Side-chain choices in a MelA minibinder

How can a small helical protein cover a surface where oily side chains lie beside polar groups that lose water on binding? That is the problem posed by this site on the VOC domain of MelA from Shewanella colwelliana. All structures and binding effects here are computed, not measured.

Target sequence: GIEFTEFATPDLDFMHKVFIDFGFSKLKKHKQKDIVYYKQNDINFLLNNEKQGFSAQFAKTHGPAISSMGWRVEDANFAFEGAVARGAKPAADEVKDLPYPAIYGIGDSLIYFIDTFGDDNNIYTSDFEA

Starting binder: STQGAYLVQVQILLIMASFADDAGLRRVAGRGRALRERFLREHPEERRYLEEVYRAFQQAMKLDPLGRPGAALEIQARFS

The two are predicted to dock like this:
Amino acid sequence: GIEFTEFATPDLDFMHKVFIDFGFSKLKKHKQKDIVYYKQNDINFLLNNEKQGFSAQFAKTHGPAISSMGWRVEDANFAFEGAVARGAKPAADEVKDLPYPAIYGIGDSLIYFIDTFGDDNNIYTSDFEA
Amino acid sequence: STQGAYLVQVQILLIMASFADDAGLRRVAGRGRALRERFLREHPEERRYLEEVYRAFQQAMKLDPLGRPGAALEIQARFS
């Protein structure tokens, strides 16, 4: 399943208002990166406002858009290694704003493999703060 | 931009529809249908991109809960 959808944007205030208008609530901020976590029911959105790097360049190219997705997997390293062995292009650590294994997907967006999800042990409790 | 603003809203509505029950779909259906129709009428060149993103999202929702890497490669191959 889908764990999160990450959006790149040149305009944080605009995207915040769009998320609120669609019924999402702002819950947490990432401990190290300019990334804000929003939630509605089972839907997790990340809003990336980094001014440099992959997200910033993605936003310059596309305007506000989906820049990555997190896919739920049993074992993230196994899924990543299997994908790369079968021809997927790995995303280097310096490209990623999140510390999870990732490959390139549609339109040079990223697909992160996420193996920590659920009630008490998930990325929002470990990597984000109120 | 106005074009980017429409695109991202259509993408959000497609994601919400993928998680929605019937009540959730009713709450967004009229807004979502009108916005998608207007966007594709004004920007027909973006139709393939929107359809590919939606298909990728639907395929990811169908991933084996055990997270086998074959499904991820199948999705990537369709949209590379």

Each design is compared with the parent sequence, the best so far, which only an improvement replaces. Residues belong to the binder unless marked as the target's.

What do L to H at position 66 and I to Y at position 75 do in helix 4?

Prediction: They are expected to strengthen binding and are carried forward. Position 66 still grazes target E74, while Y75 loses isoleucine's contact with target W71. V53 gains target I106, but the contacts do not clearly explain the improvement.

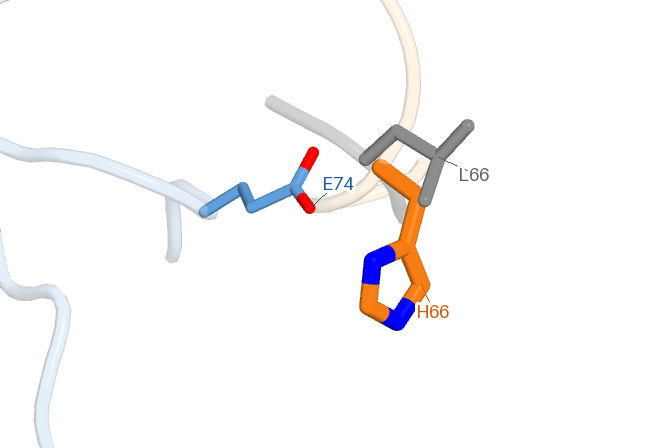
L to H at position 66 near target E74, with the old side chain gray, the new orange and the target blue. Here and below, any dashes link polar atoms that lie close in one sampled model; the text follows the consensus of the predictions, so the two can differ.

What follows from P to H at position 65 and H to K at position 66?

Prediction: Modelled binding probably weakens. H65 keeps proline's contacts with target R72 and F117 but loses target V73 and a backbone hydrogen bond to target E74. Proline's rigidity may support that bond. K66 remains peripheral.

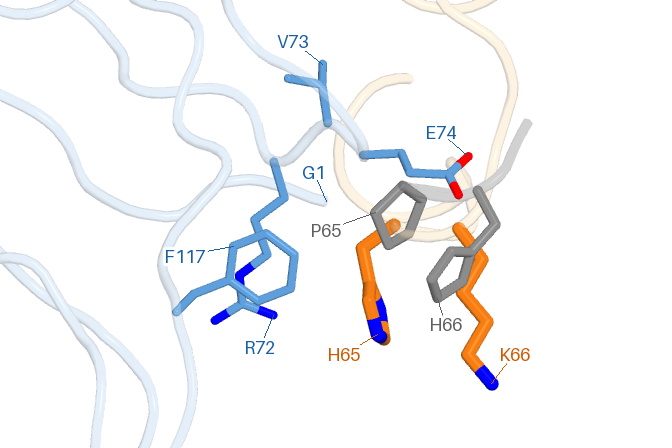
H65 and K66 replacing proline and histidine near target R72, V73, E74 and F117.

How do Q to I at position 9 and A to Y at position 72 fare?

Prediction: Computed binding is about unchanged. In a shifted pose, I9 in helix 1 reaches target F7, F19 and F45, and Y72 in helix 4 adds nonpolar contacts. Losses at A5 and V8 may cancel these gains.

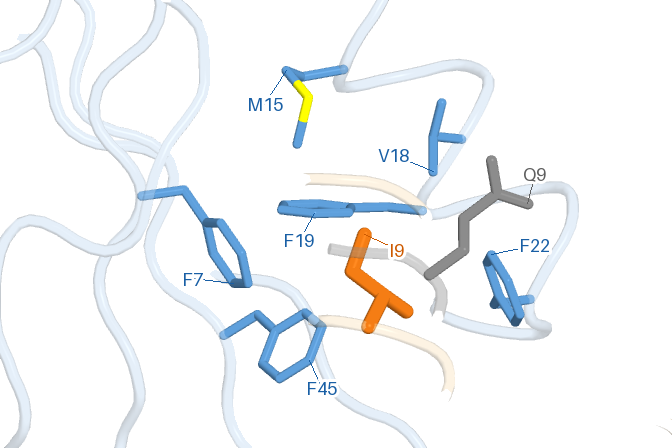
Q to I at position 9, poses overlaid, near target F7, F19, F22 and F45.

What about P to K at position 65 with S to L at position 80?

Prediction: This is probably a poorer predicted binder. Terminal L80 reaches target R86 and G87, but K65 keeps none of proline's steady contacts, again suggesting that the ring positions this part of helix 4.

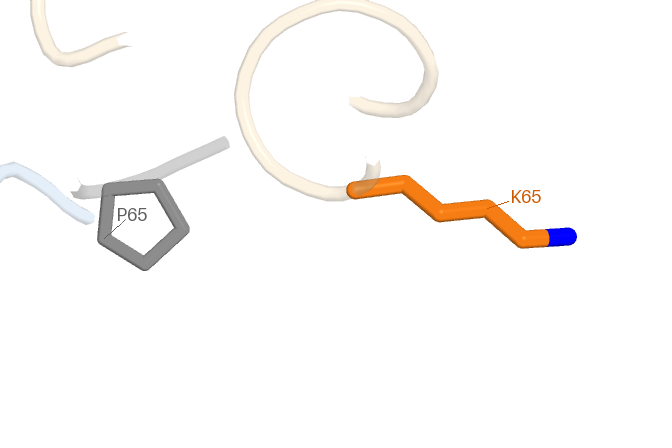
P to K at position 65, poses overlaid.

What happens with E to W at position 52 and L to M at position 73?

Prediction: The model finds binding less likely. In the parent sequence, E52 in helix 3 skims target I106, and L73 meets target A83. The variant cannot be placed reliably, leaving the cause unclear.

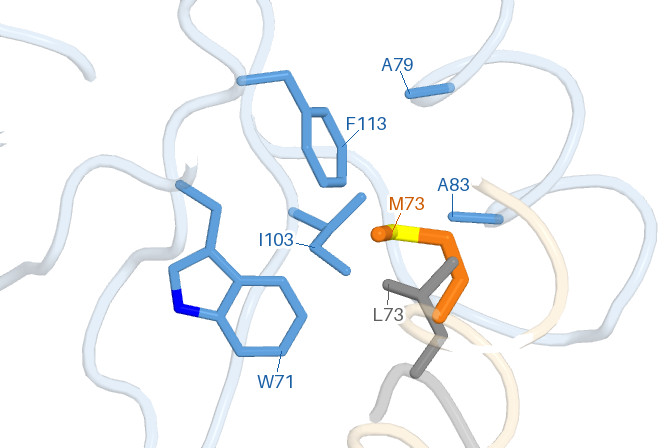
L to M at position 73, with target W71, A83 and I103.

How does binding respond to S to A at position 18 and M to L at position 61?

Prediction: By the model, the pair is probably harmful. Position 18 in helix 1 still lacks a steady partner, and position 61 in helix 3 retains target I2. Indirect changes, such as M16 losing target F24, may matter.

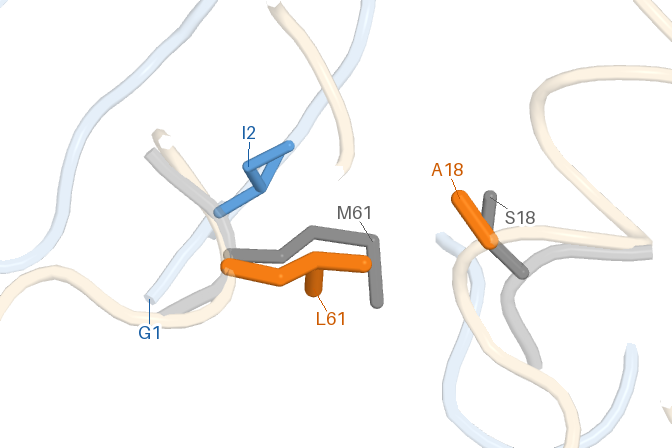
A18 and L61 replacing serine and methionine, with target G1 and I2.

What do A to L at position 5 and V to K at position 8 do in helix 1?

Prediction: They are expected to weaken binding. Beforehand, A5 rests on target F14, and V8 sits among target F7, M15, P64 and A65. No dependable arrangement emerges afterward, perhaps because this nonpolar patch resists added bulk or charge.

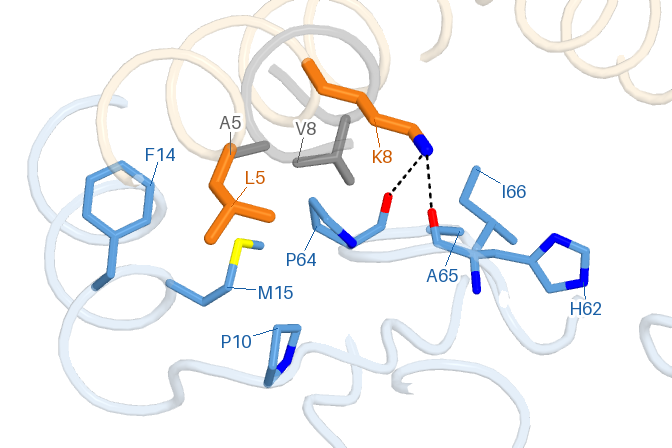
L5 and K8 replacing alanine and valine, with target F14, M15 and P64.

What comes of R to Q at position 31 and H to P at position 66?

Prediction: The pair is modelled as harmless, without benefit. Helix 2 loses the salt bridge from R31 to target D21, while P66 gains target R72 and V73, possibly compensating.

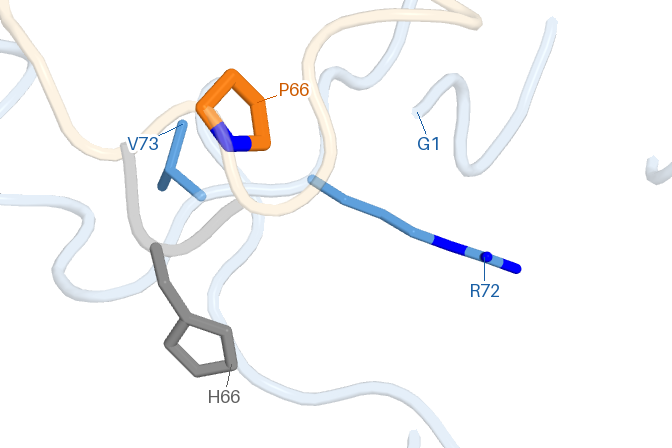
H to P at position 66, poses overlaid, near target R72 and V73.

How do S to Y at position 1 and E to F at position 52 compare with the parent sequence?

Prediction: Computed binding is probably weaker. Both positions go from marginal contact to packing, Y1 against target F14 and F52 against target I106. However, Y49 and V53 lose target I106, so F52 may merely displace its neighbors.

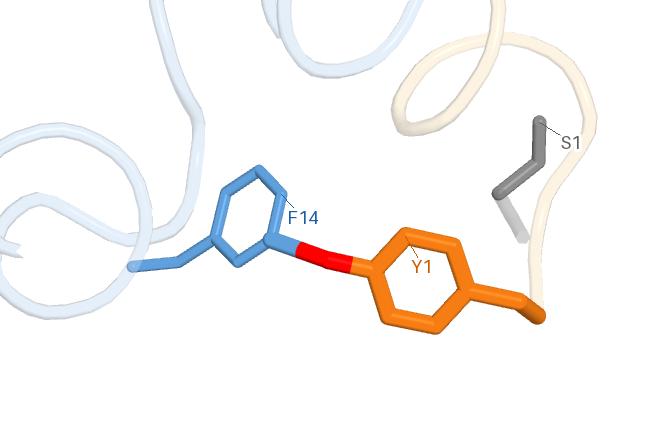
S to Y at position 1, poses overlaid, beside target F14.

What results from V to L at position 8 and D to E at position 22?

Prediction: The design is a poorer predicted binder. Its placement is uncertain. An extra carbon could crowd valine's nonpolar niche or disrupt the hydrogen bond from D22 in helix 2 to target N41.

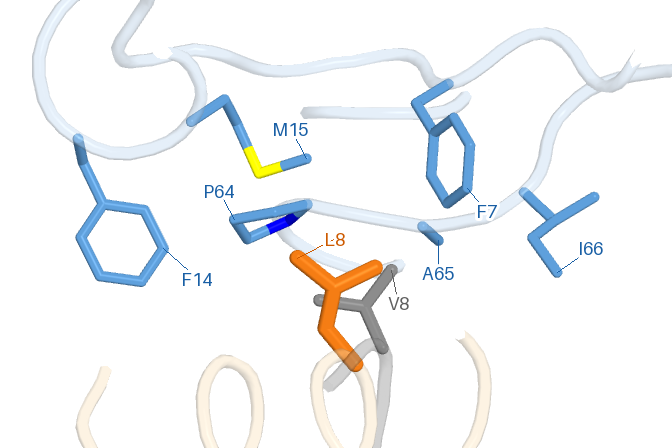
V to L at position 8, with target F7, M15 and P64.

What about G to V at position 4 with E to L at position 52?

Prediction: Binding is far less likely, by the model. G4 lies near target H62 and P64, and E52 near target I106. Valine may not fit where glycine does, but the variant has no trustworthy structure to confirm this.

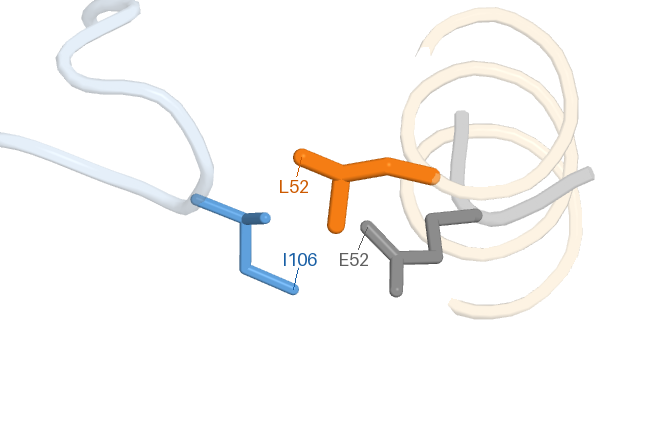
E to L at position 52, poses overlaid, with target I106.

How do I to V at position 15 and M to Q at position 16 fare in helix 1?

Prediction: This far better predicted binder becomes the parent sequence. The smaller V15 retains target F45. Q16 keeps target I43 but trades methionine's packing against target F22 and F24 for hydrogen bonds to target Q40 and the backbone of target F22. Satisfying these polar groups plausibly helps, although neither substitution is isolated and the binder also shifts.

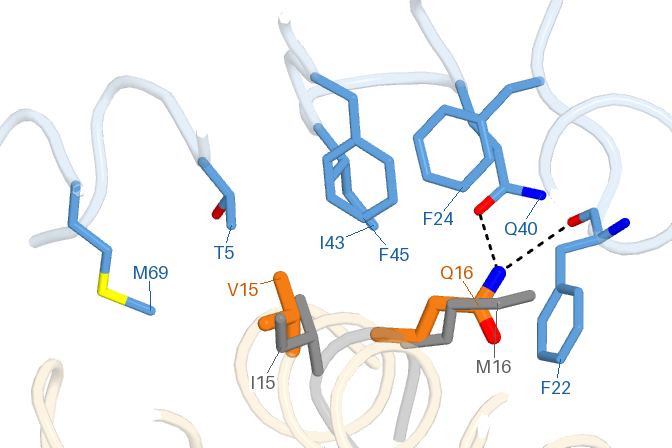
V15 and Q16 replacing isoleucine and methionine near target F22, Q40, I43 and F45.

What do V to L at position 8 and E to M at position 74 do in this setting?

Prediction: They are modelled as harmful. L8 gains target F14 but loses target P64 and A65, while M74 only brushes target I106, where glutamate packs. Both designs with L8 suggest that valine fits better, though each carries another substitution.

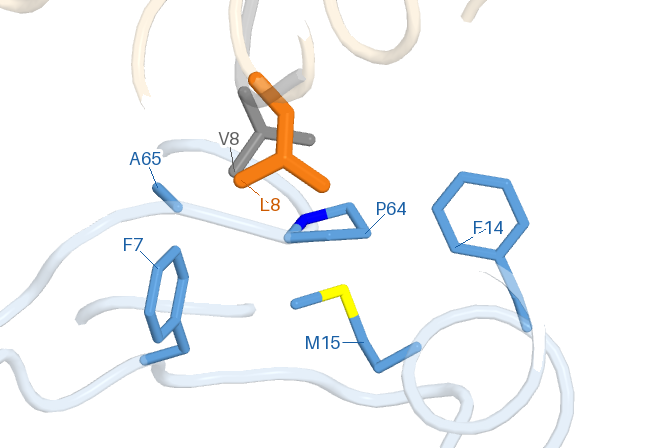
V to L at position 8 among target F7, F14, M15, P64 and A65.

What follows from P to W at position 69 and L to F at position 73?

Prediction: Expected binding stays about level. These helix 4 positions keep their partners, with W69 adding target M69 and F73 adding target T5. Extra aromatic surface apparently brings no net advantage.

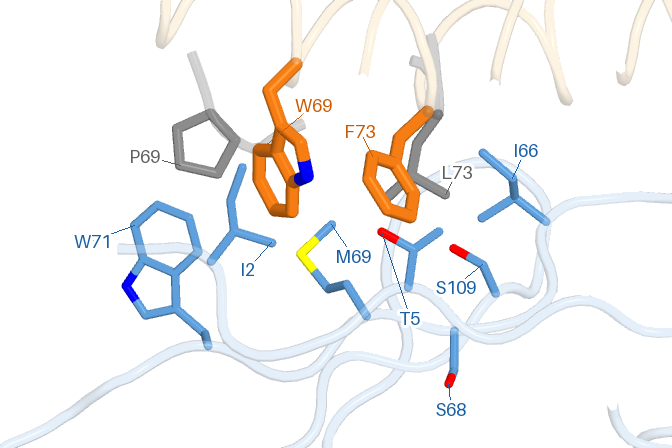
W69 and F73 replacing proline and leucine near target I2, T5, M69 and W71.

What happens with Q to N at position 11 and P to L at position 69?

Prediction: The pair is computed to be helpful and is kept. The shorter N11 in helix 1 largely withdraws from target I66, and L69 exchanges target W71 for target M69 while retaining target I2. Q76 gains packing and a hydrogen bond to the backbone of target I66. That bond also appears in the previous two designs, so it cannot alone explain the gain.

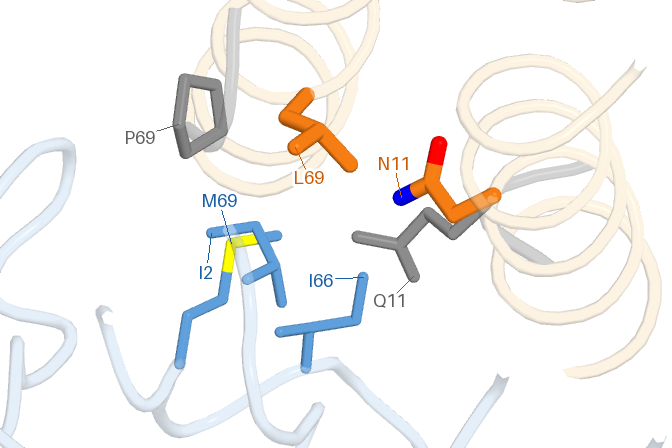
N11 and L69 replacing glutamine and proline, poses overlaid, near target I2, I66 and M69.

How does binding respond to V to T at position 15 and F to M at position 19?

Prediction: It weakens in the model. Position 15 still meets target F45, and position 19 target D42 and I43. Chemistry may explain what these unchanged contacts cannot: threonine brings a hydroxyl to an oily surface, and methionine replaces a rigid ring with a flexible chain.

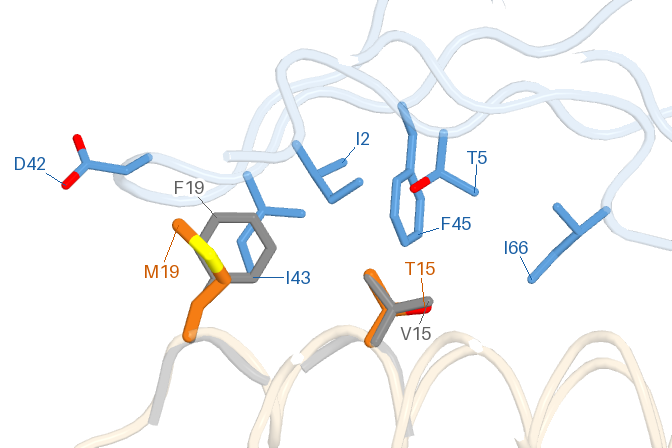
T15 and M19 replacing valine and phenylalanine near target D42, I43 and F45.

The best design carries N11, V15, Q16, H66, L69 and Y75, and is a far better predicted binder than the start.

Its sequence: STQGAYLVQVNILLVQASFADDAGLRRVAGRGRALRERFLREHPEERRYLEEVYRAFQQAMKLDPHGRLGAALEYQARFS

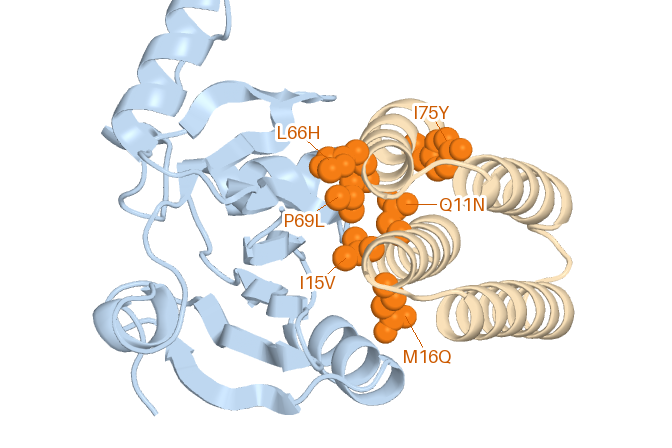
The final complex, target pale blue and binder pale orange, with substituted side chains as orange spheres.

The predictions favor a largely nonpolar face on helix 1: compact A5 and V8, with I12, L13 and V15 against the target's phenylalanines, and aromatic F19 against target D42 and I43. In helix 4, L69 and L73 cover target I2, I66 and M69. Polar residues suit places where they find partners, with Q16 bonding to target Q40 and the target backbone, Q76 to the backbone of target I66, and S80 to target H62. R31 pairs with target D21 but appears replaceable.

The predictions disfavor designs with added bulk at positions 4 and 5, longer or charged side chains at 8, a hydroxyl at 15 alongside methionine at 19, or large nonpolar groups at 52, and probably those lacking P65. Because substitutions come in pairs, each single-position preference remains an inference.